The target was a DUF4326 domain-containing protein.

Target sequence: MCEVVNKKHEPYDVYIGRGSKWGNPFVIGRDGTREEVIAKYRVWLWQEIKAERITWHDLTSLEGKRLGCFCKPLPCHGDVIKSAMCWAFSL

Starting minibinder sequence: SLPERARKFVKHAKKFVKKLPDGEKFRFLKFVAMILIKFMPESGLSEEEKKEYRKKAVKASKEELIELLEKVAEKLSPEFREIVEEVIEEIKES

Predicted starting complex, target first:
């Protein structure tokens, strides 16, 4: 599986913040509370997977990696990525 | 085994869908159903039939998708039938 780490405090393997293909296009404040932004990202992510803009290979490449964000220990879009990996890796 | 992998897929998909907005749940579950049809072993459905079912699923309403999946389930082994029936129940709840 993988884990999400705060890149300011821990080494990481894959950057998942803004500017990466994993980046959250939604902004806390502008697009809602932290929880609302994460919910919007959840919808966004599965639609990107459906459209093959994020591929099965992209998801499998994250196996065993530390995903670097700026947000942990607070909830963030990295938690959504982990959830999607769970169902994508099953098949 | 493939049934075990399909059960894990549905288990994780169910966890994911619970956190989606209500208005997105059916669309996601339709996507889940189409993936299951694509990757299921032959057990009375040819690859051509699988493609036709997925094609019909794209534009299906909730009731149409349930009916389609019930037909698919009838052609499957008991293990896979149970898995598809779980997805049917999730769609009914969506």
């Amino acid at each position: 599986m993988c884990e999400v780490v705060n890149k300011k405090h821990e080494p990481y393997d894959v950057y998942i913040g803004r500017g990466s293909k994993w980046g959250n296009p939604f902004v806390i404040g502008r697009d809602g509370t932290r929880e609302e932004v994460i919910a919007k990202y959840r919808v966004w992510l599965w639609q990107e997977i459906k459209a093959e803009r994020i591929t099965w290979h992209d998801l499998t490449s994250l196996e065993g990696k530390r995903l670097g964000c700026f947000c942990k220990p607070l909830p963030c879009h990295g938690d959504v990525i982990k959830s999607a990996m769970c169902w994508a890796f099953s098949l | 085994s493939l049934p075990e992998r399909a059960r894990k897929f549905v288990k994780h998909a169910k966890k994911f869908v619970k956190k989606l907005p209500d208005g997105e749940k059916f669309r996601f579950l339709k996507f889940v159903a189409m993936i299951l049809i694509k990757f299921m072993p032959e057990s009375g459905l040819s690859e051509e039939e699988k493609k036709e079912y997925r094609k019909k699923a794209v534009k299906a309403s909730k009731e149409e998708l349930i009916e389609l999946l019930e037909k698919v389930a009838e052609k499957l082994s008991p293990e896979f039938r149970e898995i598809v029936e779980e997805v049917i129940e999730e769609i009914k709840e969506s």

Each effect reflects how a prediction model rated the interface, so structures and outcomes alike were computed, not measured.

The first step, F9Y, left the ranking about where it was. Phe9, on the binder's first helix, lay against the target's Trp87 and Leu91, and tyrosine kept both contacts while also reaching target Trp56. The shared aromatic ring probably did the same job in either residue, with no evident benefit from the hydroxyl. The starting design remained the parent sequence.

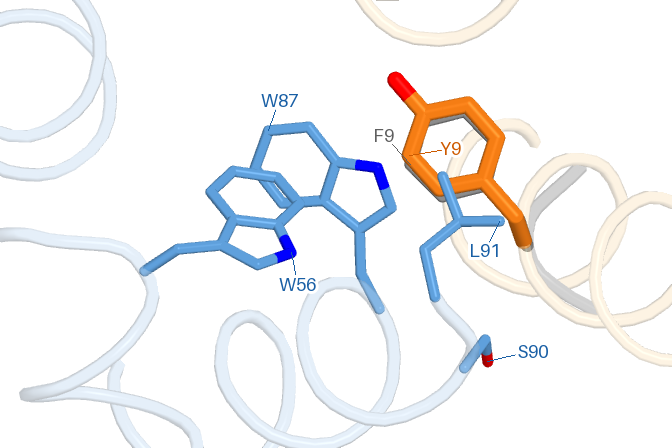
F9Y is shown with the old side chain in gray, the new one in orange, and target Trp56, Trp87, Ser90 and Leu91 in blue. The close-ups each come from a single predicted structure, whose polar contacts are dashed; the text goes by what most predictions agree on, which may be fewer bonds.

F16I, further along the first helix, was predicted to weaken binding greatly and was set aside. The binder's Phe16 had touched Arg42, Trp46, Ser83, Ala84 and Trp87 of the target, whereas the isoleucine variant could not be placed reliably. Isoleucine is also hydrophobic, so the loss suggested a need for the reach and flat shape of the phenyl ring.

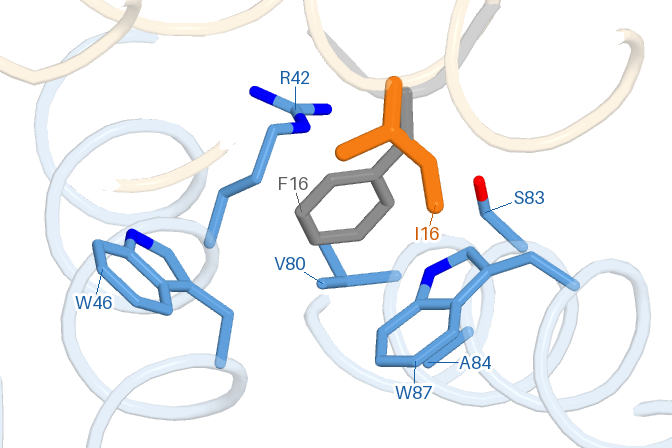
F16I is laid onto the parent's pose, beside target Arg42, Trp46, Val80, Ser83, Ala84 and Trp87.

With E24W, on the binder's second helix, the design ranked far worse, and the parent sequence was retained. Glu24 had rested against target Val43 and formed a hydrogen bond to target Gln47. The variant had no dependable binding pose, so the cause was uncertain, although a bulky indole may have been unable to fit where glutamate made its polar contact.

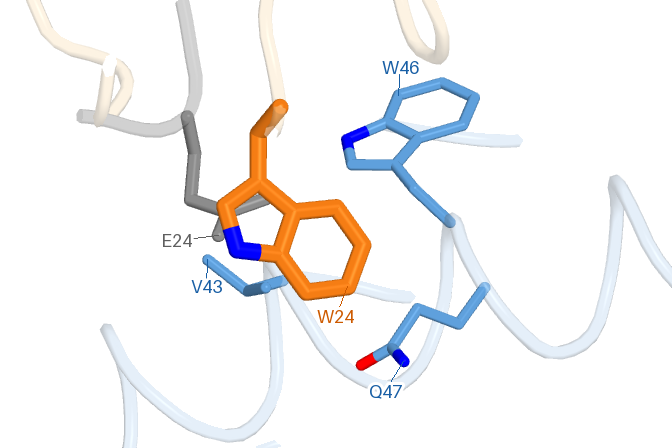
E24W is shown with Val43, Trp46 and Gln47 of the target.

The mutation A13G ranked better and entered the parent sequence. Both alanine and glycine at this first-helix position only grazed target Trp87, but contacts shifted around them. The binder's Phe9 reached target Trp56, its Val32 met target Trp87, and its Glu24 gained a hydrogen bond to target Trp46. Meanwhile, binder Phe16 lost target Ser83 and Trp87, and binder Lys19 lost a backbone hydrogen bond to target Arg42. Glycine usually costs helix stability, but removing a methyl group may have let the helices settle more favorably on the target.

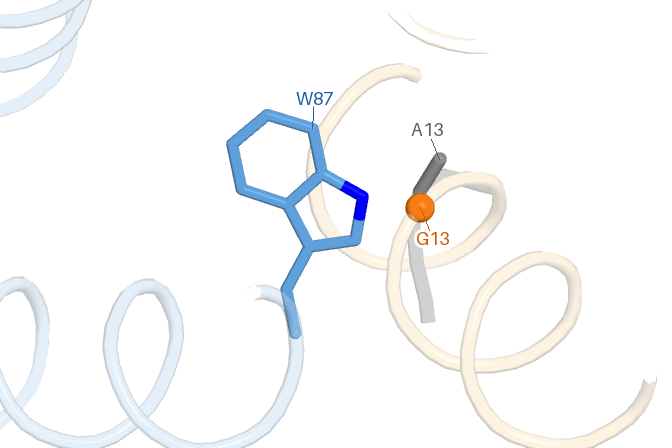
A13G is shown next to the target's Trp87.

F39K, on the second helix, was predicted to strengthen binding by a large margin and was carried forward. Phe39 made only marginal contact with target Leu91 in the parent, whereas Lys39 packed against it. Lysine can lay its methylene chain along a hydrophobic neighbor while keeping its charge in water, which may have suited this edge of the interface. That one contact hardly explained the size of the gain.

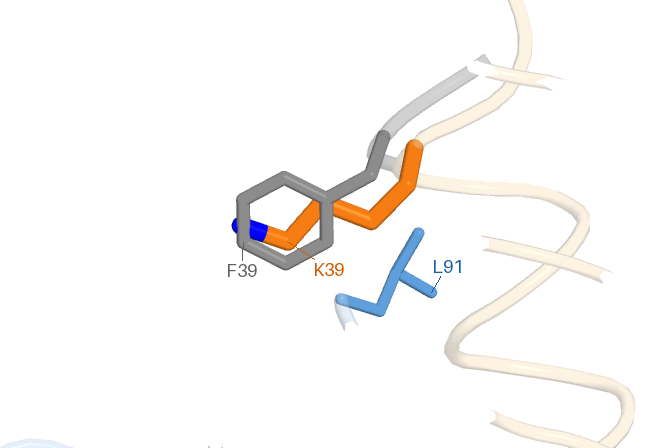
F39K appears beside target Leu91.

F28K ranked far worse than the new parent sequence and was dropped. Phe28, on the binder's second helix, had packed against target Trp46 and Trp87, and with lysine there the model found no convincing arrangement of the complex. The mutation probably removed needed hydrophobic surface and introduced a charge where it would be costly to bury.

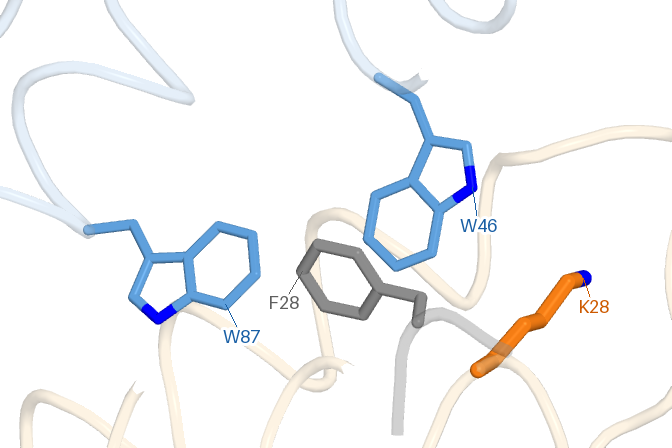
F28K is shown with the target's Trp46 and Trp87.

At the neighboring position, R27S improved the ranking and was adopted. The binder's Arg27 had held its positive charge close to target Lys50. Serine only brushed Trp46 and Lys50 of the target, while binder Leu20 gained a contact with target Trp46 and binder Glu24 gained one with target Val43. Since serine itself touched so little, relief of charge repulsion was the likely benefit.

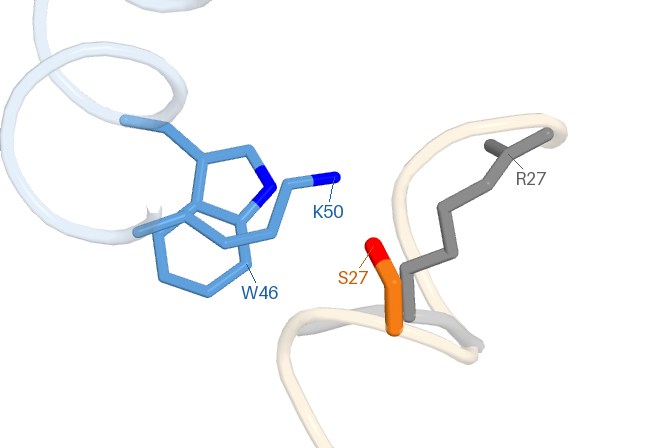
R27S is drawn alongside target Trp46 and Lys50.

R5S made no appreciable difference to predicted binding, so Arg5 stayed. Near the start of the binder's first helix, this arginine had originally formed hydrogen bonds to the backbone of target Ser90 and Leu91. In the current parent it scarcely reached them, and serine did no more, so there was apparently little to lose.

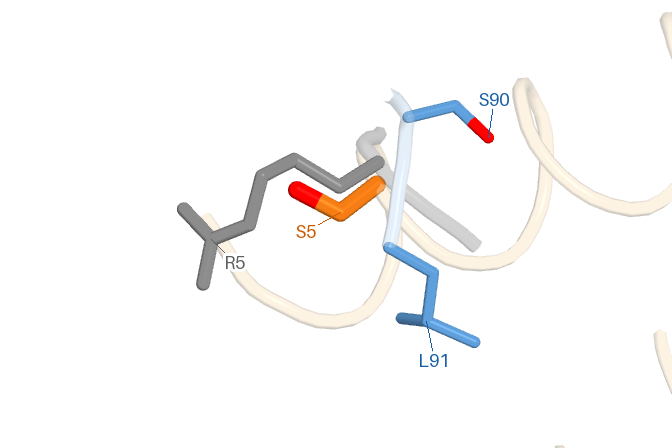
R5S is shown near Ser90 and Leu91 of the target.

The next step, F28T, sharply weakened predicted binding and was not kept. Threonine still touched target Trp46 and Trp87 and even added a hydrogen bond to the former. Among other shifts, binder Phe16 gained contacts with both tryptophans, while binder Glu24 lost its packing with target Val43 and its hydrogen bond to target Trp46. A small polar side chain seemed a poor substitute for a broad nonpolar ring, even with the same partners.

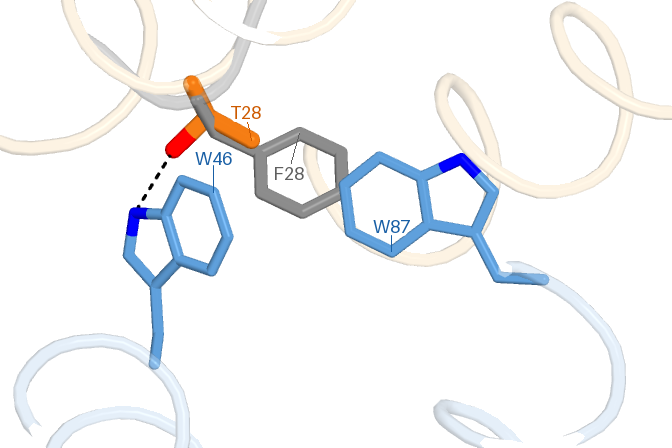
F28T appears with target Trp46 and Trp87.

F31R ranked far worse, leaving the parent sequence unchanged. From the second helix, Phe31 had contacted a hydrophobic cluster formed by target Trp46, Ile49, Trp56 and Trp87. Of these, arginine kept only Trp46 and Trp87, and its charged tip was presumably ill suited to the site. Gains elsewhere, including a salt bridge between binder Glu24 and target Lys50, did not compensate.

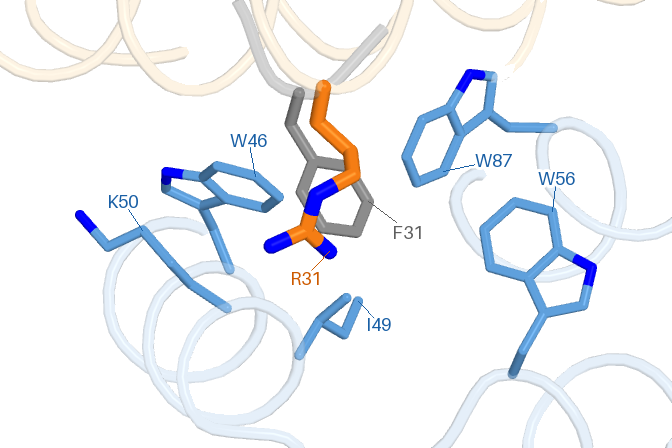
F31R is shown among target Trp46, Ile49, Lys50, Trp56 and Trp87.

Predicted binding fell steeply with F9V, which was discarded. The parent's Phe9 lay against target Trp56, Trp87 and Leu91 and made a backbone hydrogen bond to target Ser90. Valine touched only Ser90 and Leu91 of the target, losing both tryptophans and the hydrogen bond. Together with the earlier tolerance of tyrosine, this suggested that the position needed a ring long enough to reach the tryptophans.

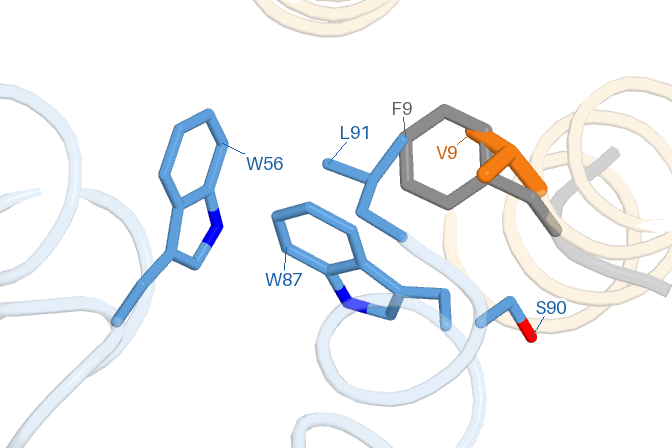
F9V is drawn with the target's Trp56, Trp87, Ser90 and Leu91.

F28K was tried again, now in a parent sequence carrying Ser27, and once more ranked far worse. Lysine made no consistent contact with the target, giving up the packing that Phe28 had provided against target Trp46 and Trp87. Removing the adjacent positive charge on the binder had not made lysine acceptable, and phenylalanine was retained.

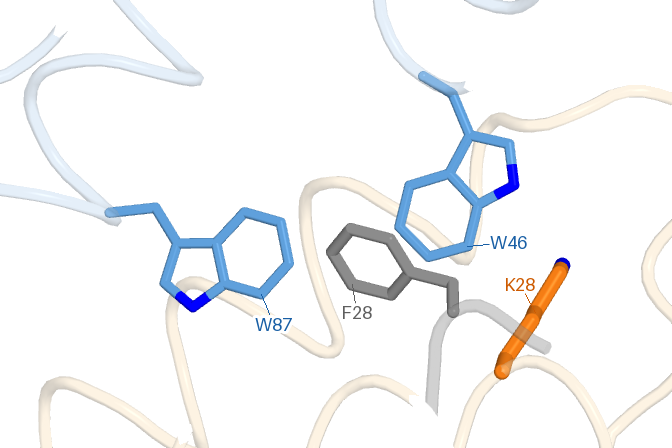
F28K is shown in the Ser27 background with target Trp46 and Trp87.

F31W was predicted to weaken binding considerably and was not adopted. Tryptophan touched the same target residues as phenylalanine, namely Trp46, Ile49, Trp56 and Trp87, and the only contact lost was between binder Phe16 and target Val80. The contacts did not account for so large a drop. One possibility was that the site fitted a phenyl ring closely and took the larger indole only with strain.

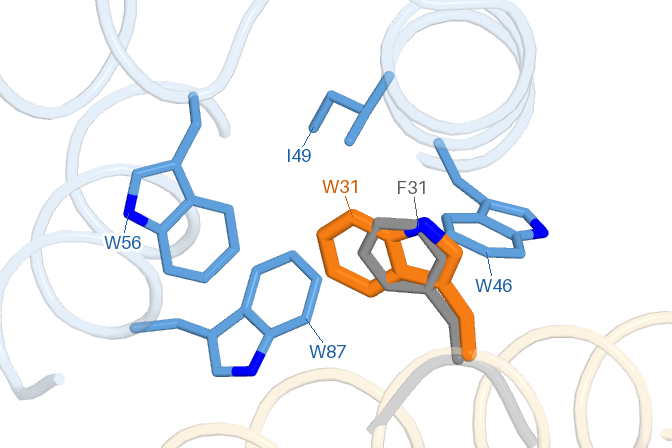
F31W appears among Trp46, Ile49, Trp56 and Trp87 of the target.

The F16H variant ranked far below the parent sequence and went no further. Phe16 had spanned target Arg42, Val80, Ser83 and Ala84, of which histidine retained only Arg42. The binder's Leu20 also lost target Val43 and Trp46, and its Val32 lost target Trp87. Isoleucine had offered hydrophobicity without a ring, and histidine offered a smaller, more polar ring, so the site appeared to favor a side chain that was both aromatic and nonpolar.

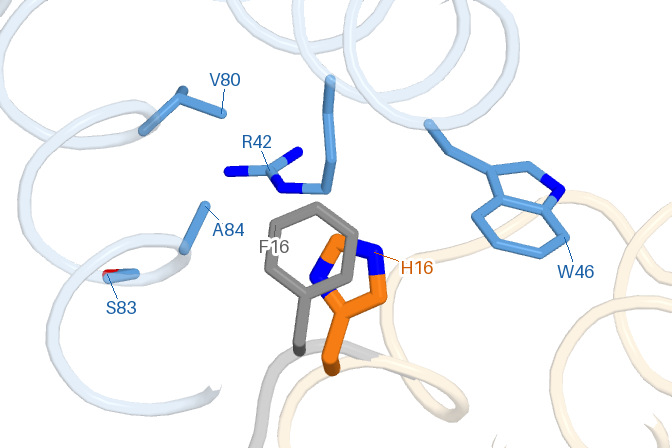
F16H is shown with target Arg42, Trp46, Val80, Ser83 and Ala84.

S27L ranked about level with the parent sequence, which kept its serine. Leucine likewise made only glancing contact with target Trp46 and Lys50, although binder Glu24 lost its contact with target Val43. The similar standing of two quite different neutral residues supported the idea that the earlier gain here came from removing arginine's charge.

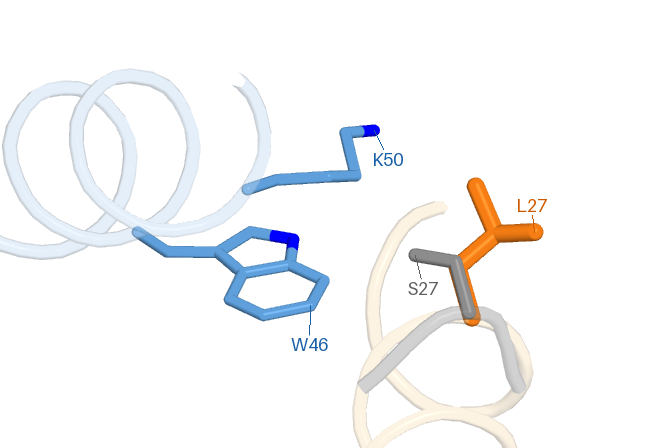
S27L is drawn beside the target's Trp46 and Lys50.

F28M ranked worse and was left out, though the penalty was smaller than with lysine or threonine. Methionine preserved the packing against target Trp46 and Trp87, while binder Ile35 lost contact with target Trp56. A flexible hydrophobic chain probably replaced part of what the rigid, flat ring had supplied.

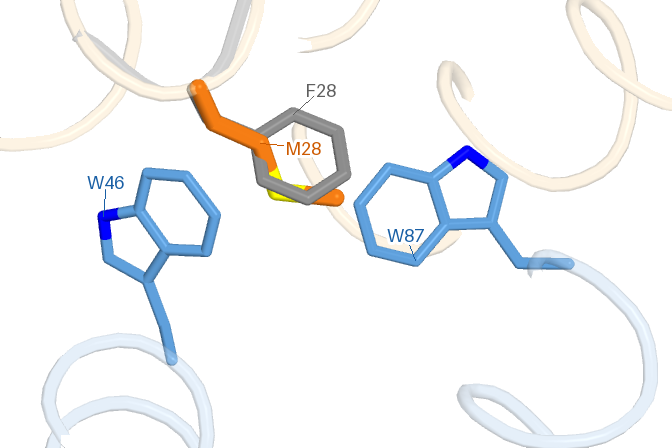
F28M is shown against target Trp46 and Trp87.

S77N left predicted binding essentially unchanged and was not carried forward. Position 77 lay in a binder loop, where neither serine nor asparagine made a lasting contact with the target, so this exchange of small polar residues probably had little bearing on the interface.

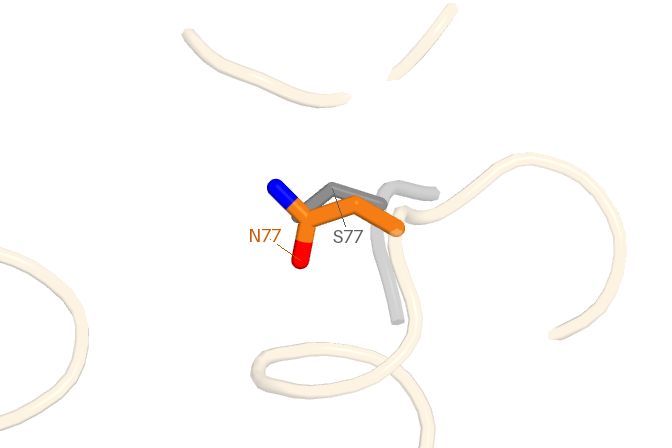
S77N is shown with no target residue near enough to be drawn.

The best design of the series carried A13G/R27S/F39K. It ranked far better than the starting design, and its interface was predicted with confidence.

Final sequence: SLPERARKFVKHGKKFVKKLPDGEKFSFLKFVAMILIKKMPESGLSEEEKKEYRKKAVKASKEELIELLEKVAEKLSPEFREIVEEVIEEIKES

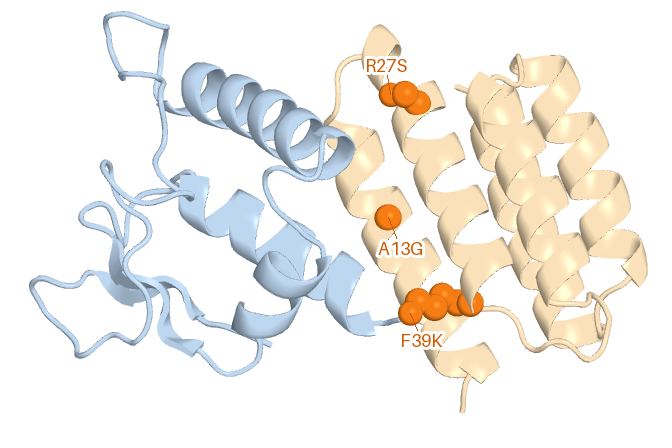
The whole final complex is shown with the target in pale blue, the binder in pale orange and the A13G/R27S/F39K positions as orange spheres.

Overall, the predictions favored a binder that presented aromatic side chains from two helices to the hydrophobic surface around target Trp46 and Trp87. Binder Phe28 met both tryptophans, Phe31 extended the contact to target Ile49 and Trp56, and binder Phe16 covered target Arg42, Val80, Ser83 and Ala84. Phenylalanine was preferred over every alternative tried at those three positions. Binder position 9 also appeared to need a ring, with tyrosine doing about as well as phenylalanine in the starting design. Binder Glu24 added hydrogen bonds to target Trp46 and Gln47, although only tryptophan was tested against it.

Around this core, the predictions favored glycine at binder position 13, a neutral residue at 27 near target Lys50, and lysine over phenylalanine at 39 beside target Leu91. Binder positions 5 and 77 each tolerated the one polar replacement tried. The changes to avoid, by these rankings, were charged, polar or smaller aliphatic residues in place of the core phenylalanines, tryptophan at 24 or 31, and arginine at 27.